# Minibinder candidates for an alphaproteobacterial carrier domain

The target is a carrier domain-containing protein from Alphaproteobacteria, possibly one domain of a longer chain.

Target sequence: MTDASESQLFSFLREQVAQRTKTSADQIRMDMSLSDLGLQSIDAVLVCGEVEDRFEVEVDPAEIFQHDTLGDFARSIADRMAA

Starting binder, the first running best: NKVVEFHYLFGPSGFKDNLEEKLEKGTDLYEDILKEVEDDEELHRELKENFKDFEDAAEDLIKDPKSRRLERRARMALMRLKRVLRRILIRQQQ

The predicted pose of the binder on its target:
Amino acid sequence: MTDASESQLFSFLREQVAQRTKTSADQIRMDMSLSDLGLQSIDAVLVCGEVEDRFEVEVDPAEIFQHDTLGDFARSIADRMAA
Amino acid sequence: NKVVEFHYLFGPSGFKDNLEEKLEKGTDLYEDILKEVEDDEELHRELKENFKDFEDAAEDLIKDPKSRRLERRARMALMRLKRVLRRILIRQQQ
């Protein structure tokens, strides 16, 4: 996994989360809890789907809630992209 | 929401686990969703075509579950189907 690819994923994920939570991407920190962000099951499906389409990786929408932070979730996806 | 239920039913982890049972449940969800989009001829057609492709690929995989080729085919068909379903979900949210 290159740092450039990881950075693109993190930026894209912040934008998608911001869109679903009606906040600006600048307000989405990677150390924030996913439950604190208020994501619902509908949001998880849409966000994960956009990530799948952009980065050609399979993402289970249930998975987004299994991580402590947005950054941990994003890292798990980045690791799959490198493998 | 039936689209959301479909996505959780066919998550990538454990894709082949109980696939025949999941396909039965998925068909019920599909039929309900198809009725919801009867007024959109393009989405209705796309959903029917993509579900048929997935159903066929899944049935082939059920008959030969260790085939990597059939598994790739089914996963790709599912990805295309999920894309159509997400377009429907977005429309529902307006």

Every structure and every binding outcome below is computed from models, not measured, so each effect is a prediction.

1. True or false: the mutations Y8S and R75Y together strengthen binding to the target. In the starting binder, Y8 on helix 1 lies against the target's S41, P61 and A62, while R75 on helix 4 forms a salt bridge with the target's E58. False; predicted binding gets much weaker, and the running best stands. The model finds no reliable pose, so there are no new contacts to read. A likely reason is that serine is too small to replace the ring and tyrosine lacks the charge that pairs with E58, though the two effects cannot be separated.

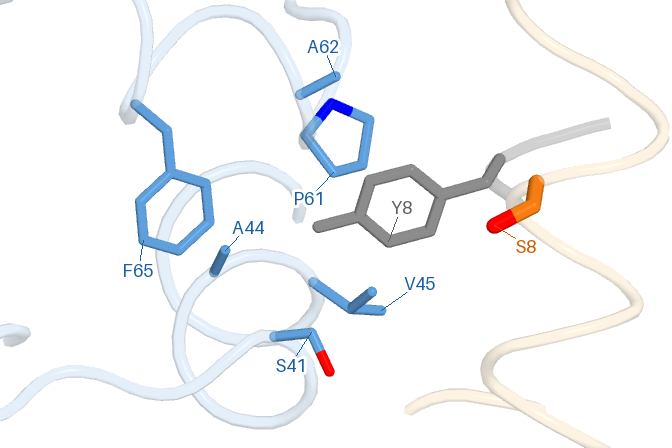
Close-up of Y8S with target residues S41, A44, V45, P61, A62 and F65; the old side chain is gray, the new one orange and the target's residues blue. In every panel, a dashed line is a polar contact in that particular model; the text counts only contacts that most of the models share.

2. Statement: R75I with R86P would impair recognition of the target. True? Both arginines sit on helix 4. R75 pairs with the target's E58, and R86 forms salt bridges with E52 and D53 while resting on V45 and G49. True, recognition is predicted to be badly impaired, and the candidate is dropped. No dependable pose emerges. The pair removes two positive charges that face acidic residues, and proline also tends to disrupt a helix; either could contribute.

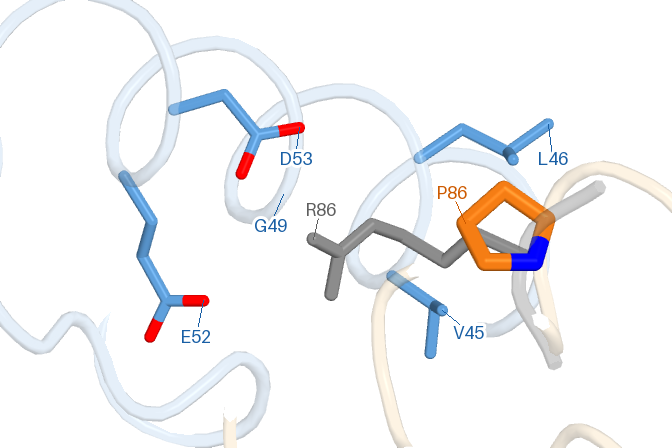
Close-up of R86P, laid onto the earlier design's pose, with target residues V45, L46, G49, E52 and D53.

3. Is H7K plus L89F an upgrade over the running best for binding? H7 on helix 1 touches the target's V45, and L89 on helix 4 sits against I42, V45 and L46. No, it's a large predicted downgrade, and the running best is kept. Again the model commits to no pose. Lysine's charge has little to gain beside nonpolar V45, and phenylalanine may be too bulky where leucine fits, but the contacts cannot confirm either idea.

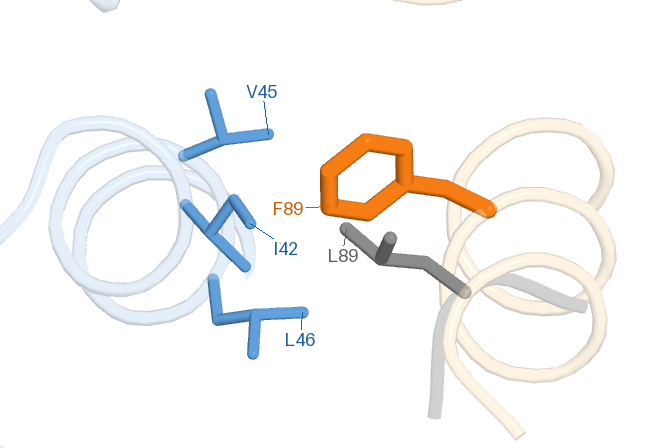
Close-up of L89F with target residues I42, V45 and L46.

4. Following Y8H and R86L, how does the binder compare with the running best in its binding to the target? Y8 covers S41, P61 and A62; R86 pairs with E52 and D53. It is predicted to bind far worse, so neither mutation is carried forward. The interface is not confidently placed. Leucine keeps some nonpolar bulk but cannot pair with the acids, which probably hurts; the share due to histidine stays unknown.

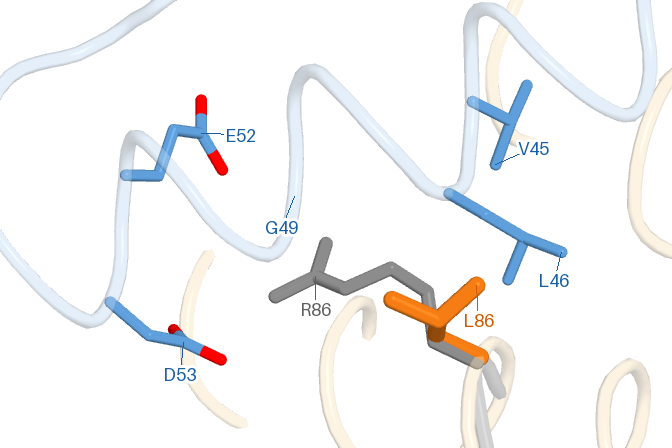
Close-up of R86L, laid onto the earlier design's pose, with target residues V45, L46, G49, E52 and D53.

5. True or false: Y8F and T27V strengthen binding to the target. Y8 touches S41, P61 and A62, while T27 on helix 2 has no steady contact with the target. True, predicted binding improves, and this candidate becomes the running best, carrying F8 and V27. F8 keeps its three neighbors and adds V45, and the binder's V4 now also reaches S41. Losing the polar hydroxyl plausibly suits this largely nonpolar patch. V27 still touches nothing, so the contacts show no role for it.

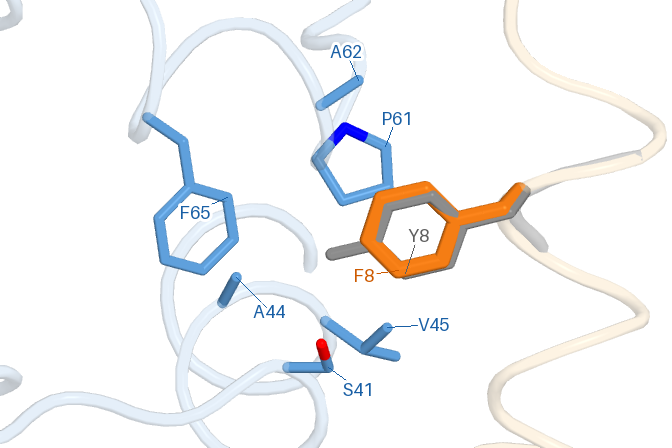
Close-up of Y8F with target residues S41, A44, V45, P61, A62 and F65.

6. Statement: V4Q with R75N would impair recognition of the target. True? V4 on helix 1 rests on S41, I42 and V45, and R75 holds its salt bridge with E58. True, recognition is predicted to be severely impaired, and the running best is unchanged. Q4 gains a hydrogen bond to S41 and keeps I42 but loses V45; N75 makes only marginal contact with E58. F8 also loses S41, and R86 trades E52 for E50. Probably one new hydrogen bond does not repay the lost nonpolar contact and salt bridge.

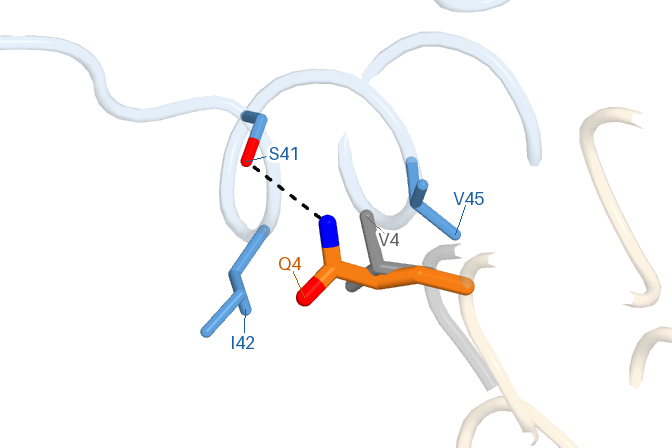
Close-up of V4Q with target residues S41, I42 and V45.

7. Is R86A plus Q93F an upgrade over the running best for binding? R86 pairs with E52 and D53 and lies on V45 and G49; Q93, near the end of helix 4, only grazes R20 and I42. No, it's a steep predicted downgrade, and the candidate is set aside. No trustworthy pose results. Alanine removes both the charge and the length of arginine, a plausible cause, though Q93F is not tested alone.

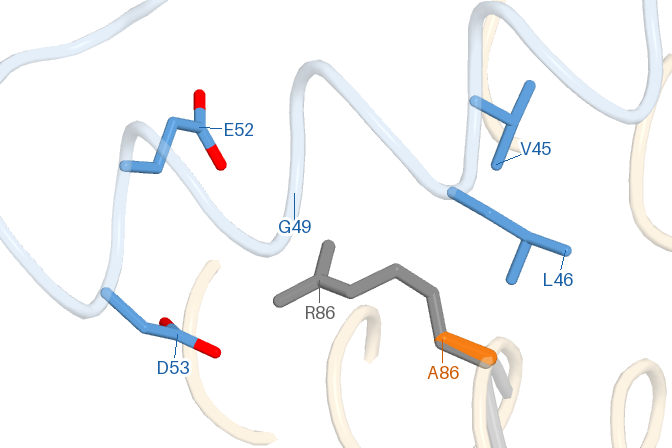
Close-up of R86A, laid onto the earlier design's pose, with target residues V45, L46, G49, E52 and D53.

8. Following N1P and Q93L, how does the binder compare with the running best in its binding to the target? N1, in the loop at the start of the chain, has no steady target contact, and Q93 has only slight ones with R20 and I42. It is predicted to bind comparably, so the running best stays. P1 and L93 both now rest on I42, but L89 loses V45. The nonpolar gain and loss may roughly cancel.

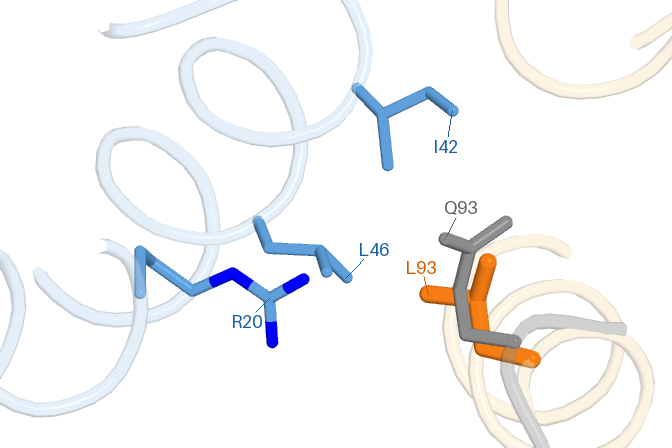
Close-up of Q93L with target residues R20, I42 and L46.

9. True or false: H7V and Q93L strengthen binding to the target. H7 touches V45, and Q93 grazes R20 and I42. False; predicted binding is essentially unchanged, and neither mutation is kept. V7 holds V45 and adds P61, while L93 settles on I42. R86 gives up its salt bridge with E52, but the binder's K82 takes one up, and M79 touches E52 as well. The charge pairing is thus moved rather than lost, which may explain the small effect.

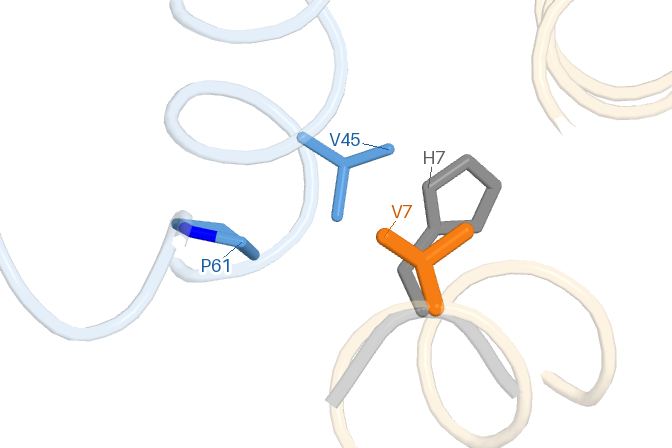
Close-up of H7V with target residues V45 and P61.

10. Statement: R86Y with I90V would impair recognition of the target. True? R86 pairs with E52 and D53, and I90, one helical turn later, rests on L46. True, recognition is predicted to be greatly impaired, and the running best remains. Y86 touches L46, G49 and E50 and hydrogen-bonds to E50, yet both salt bridges are gone. V90 has no steady target contact, and P12 loses V59. A neutral side chain likely makes a poor substitute for arginine's charge here.

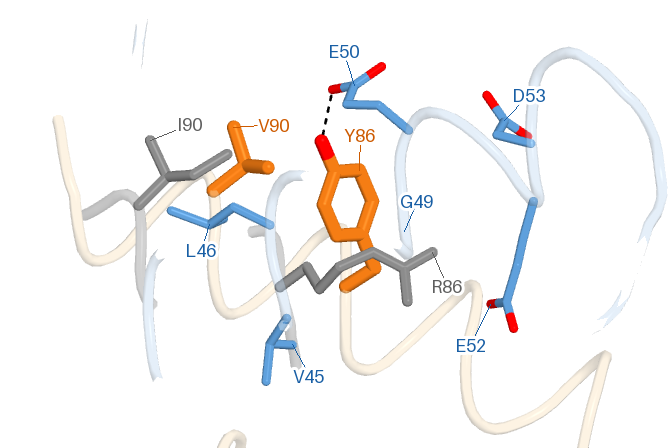
Close-up of R86Y and I90V with target residues V45, L46, G49, E50, E52 and D53.

11. Is R86Q plus I90Y an upgrade over the running best for binding? The old residues are the same: R86 pairs with E52 and D53, and I90 sits on L46. No, it's a predicted downgrade, and the candidate is not adopted. Q86 hydrogen-bonds to the backbone of L46, Y90 keeps L46 and hydrogen-bonds to E50, and K82 forms a salt bridge with E52. Even so, the pairing with D53 is missing, which probably matters.

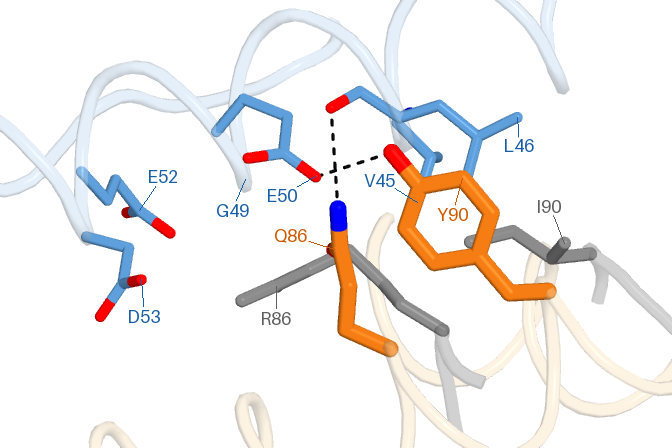
Close-up of R86Q and I90Y with target residues V45, L46, G49, E50, E52 and D53.

12. Following F8Y and R83L, how does the binder compare with the running best in its binding to the target? F8 covers S41, V45, P61 and A62, and R83 on helix 4 forms a salt bridge with D53. It is predicted to bind worse, so F8 and R83 stay. Y8 keeps all four of F8's contacts, but V4 loses S41, and L83 merely rests against D53. Exchanging a charged partner for a nonpolar one beside an acid is a likely cost; F8Y may add to it.

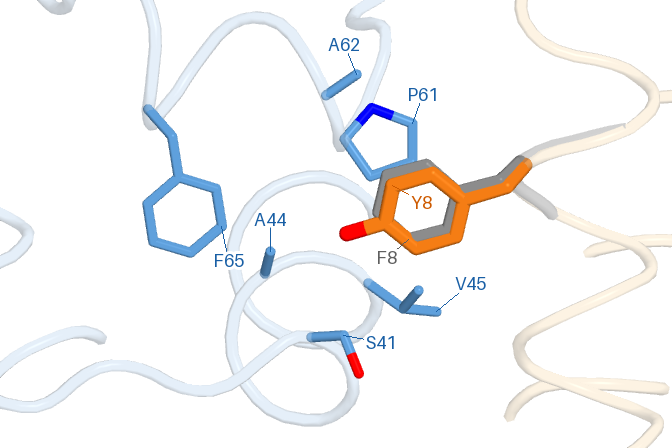
Close-up of F8Y with target residues S41, A44, V45, P61, A62 and F65.

13. True or false: F8I and R83K strengthen binding to the target. F8 spans S41, V45, P61 and A62, and R83 pairs with D53. False; predicted binding gets weaker, and the running best holds. I8 reaches only A62, and K83 scarcely meets D53 despite its positive charge. Isoleucine is nonpolar but lacks the broad aromatic ring, which may be why it covers less.

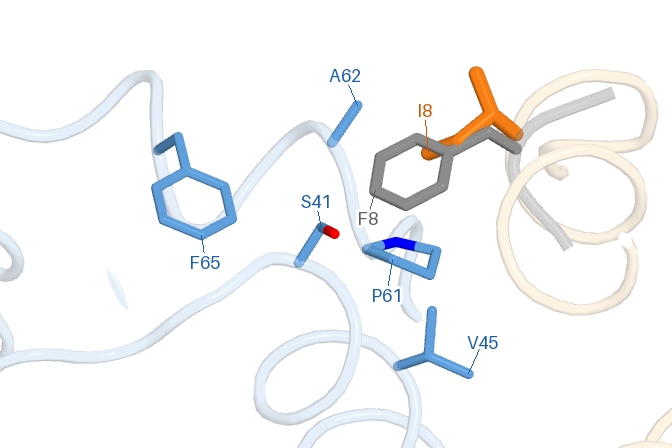
Close-up of F8I with target residues S41, V45, P61, A62 and F65.

14. Statement: H7V with P12Y would impair recognition of the target. True? H7 touches V45, and P12, in the loop after helix 1, lies against E58, V59 and D60. Not true; recognition is predicted to improve, and the running best now carries V7 and Y12 too. V7 touches V45 and P61. Y12 keeps P12's neighbors, adds E52 with a hydrogen bond, and its backbone hydrogen-bonds to D60. R86 loses its E52 salt bridge and V4 loses S41. Tyrosine's size and polar hydroxyl plausibly suit this mixed surface, but H7V may share the credit.

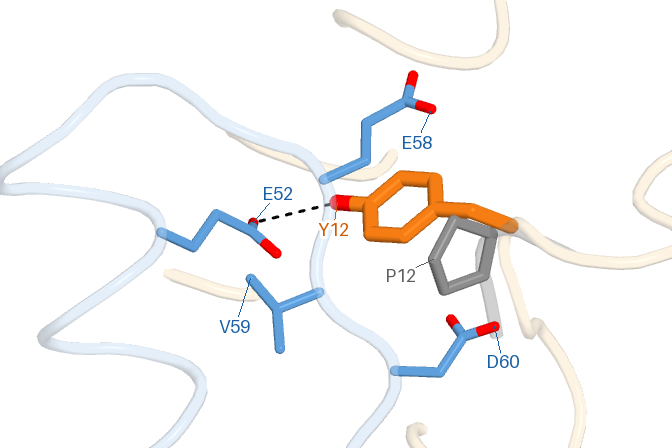
Close-up of P12Y with target residues E52, E58, V59 and D60.

15. Is I90R plus Q93E an upgrade over the running best for binding? I90 rests on L46, and Q93 on I42. Yes, it's a predicted upgrade, and both mutations are carried forward. R90 keeps L46 and forms a salt bridge with E50; E93 keeps I42 and forms one with R20. V4 regains S41, and R86 hydrogen-bonds to the backbone of G49. Each new side chain meets an opposite charge, the likely reason, though their shares are unresolved.

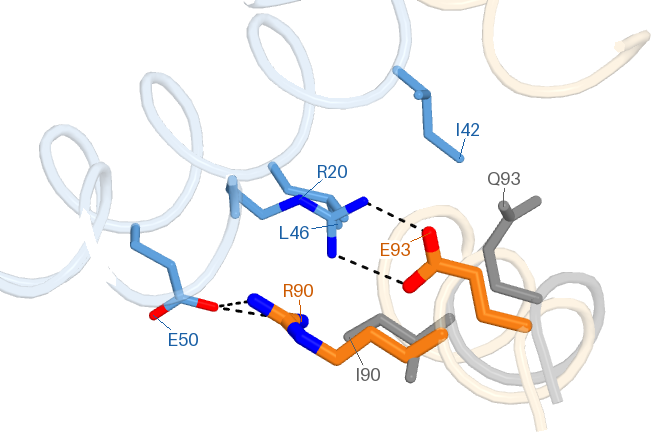
Close-up of I90R and Q93E with target residues R20, I42, L46 and E50.

16. Following R83Y and R86E, how does the binder compare with the running best in its binding to the target? R83 and R86 both form salt bridges with D53, and R86 also lies on V45, L46 and G49. It is predicted to bind far worse, and both arginines are retained. The model offers no confident pose. Glutamate puts a negative charge near acidic residues, so repulsion is a reasonable inference, alongside the loss of R83's charge.

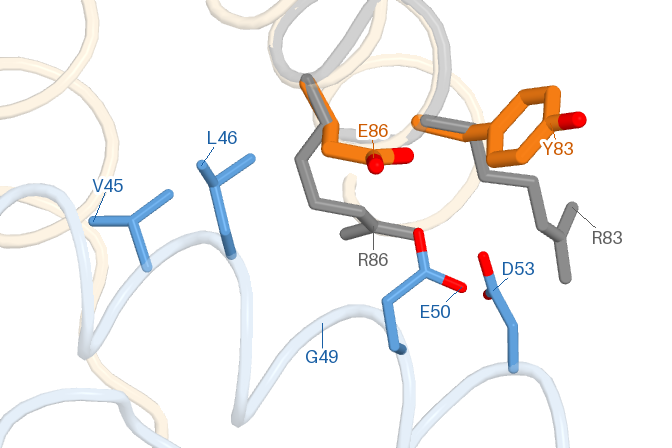
Close-up of R86E and R83Y, laid onto the earlier design's pose, with target residues V45, L46, G49, E50 and D53.

17. True or false: F8Q and K82Y strengthen binding to the target. F8 covers S41, V45, P61 and A62, and K82 on helix 4 forms a salt bridge with E52. False; predicted binding gets much weaker, and the running best is unchanged. The whole pose shifts: Q8 touches F65 instead, Y82 meets P61, V4 and V7 lose V45, and Y12 loses its hydrogen bond to E52. Polar glutamine probably suits the nonpolar patch poorly, but the loss of K82's charge may matter as well.

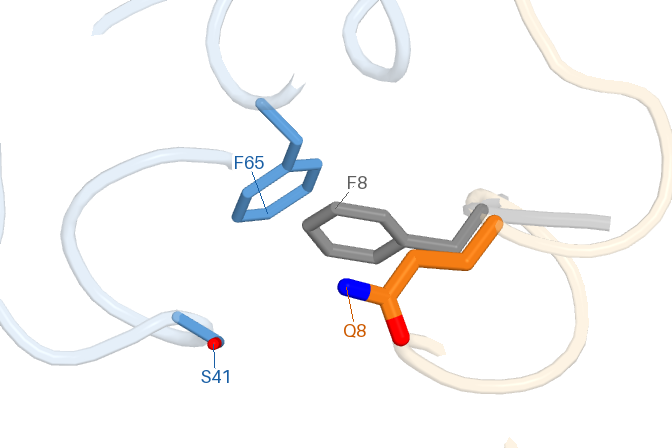
Close-up of F8Q, with the old binder laid onto the new pose and target residues S41 and F65.

The overall best is the candidate from paragraph 15, which carries Y8F, H7V, P12Y, T27V, I90R and Q93E and is predicted to bind far better than the starting binder.

Final binder: NKVVEFVFLFGYSGFKDNLEEKLEKGVDLYEDILKEVEDDEELHRELKENFKDFEDAAEDLIKDPKSRRLERRARMALMRLKRVLRRILRRQEQ

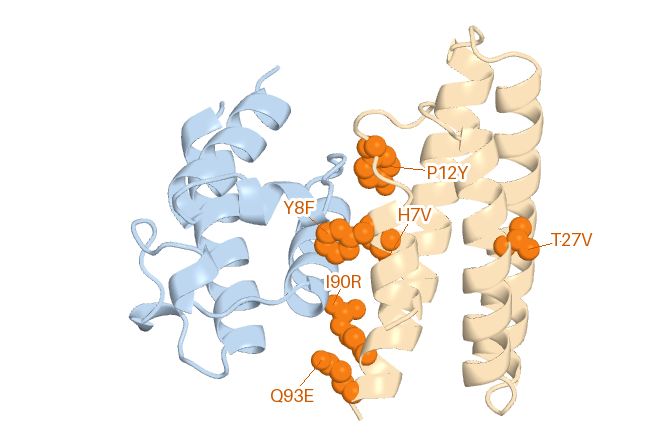
The whole final complex, with the target pale blue, the binder pale orange and the side chains that differ from the start shown as orange spheres.

What does this target want from a binder? The predictions favor a nonpolar face on helix 1, with V4, V7 and F8 against the target's S41, I42, V45, P61 and A62. At position 8, phenylalanine is the preferred choice; serine, histidine, isoleucine and glutamine all appear in weaker candidates, and tyrosine looks second best. L89 on helix 4 extends this face, and its one tested replacement, phenylalanine, comes in a much weaker pair.

Along the acidic stretch E50, E52, D53 and E58, they favor positive side chains: R75, K82, R83, R86 and R90. Position 86 is the most heavily tested, and all six replacements, whether nonpolar, polar or acidic, fall in weaker candidates. Position 83 seems to want arginine in particular, since lysine also appears in a weaker one. At the edges, Y12 suits the E52 to D60 region, and E93 answers the target's R20.

The predictions advise against removing the arginines that face acids, placing negative charge there, or putting polar groups into the nonpolar patch. Since every candidate changes two positions at once, these remain patterns across pairs, not proven effects of single mutations.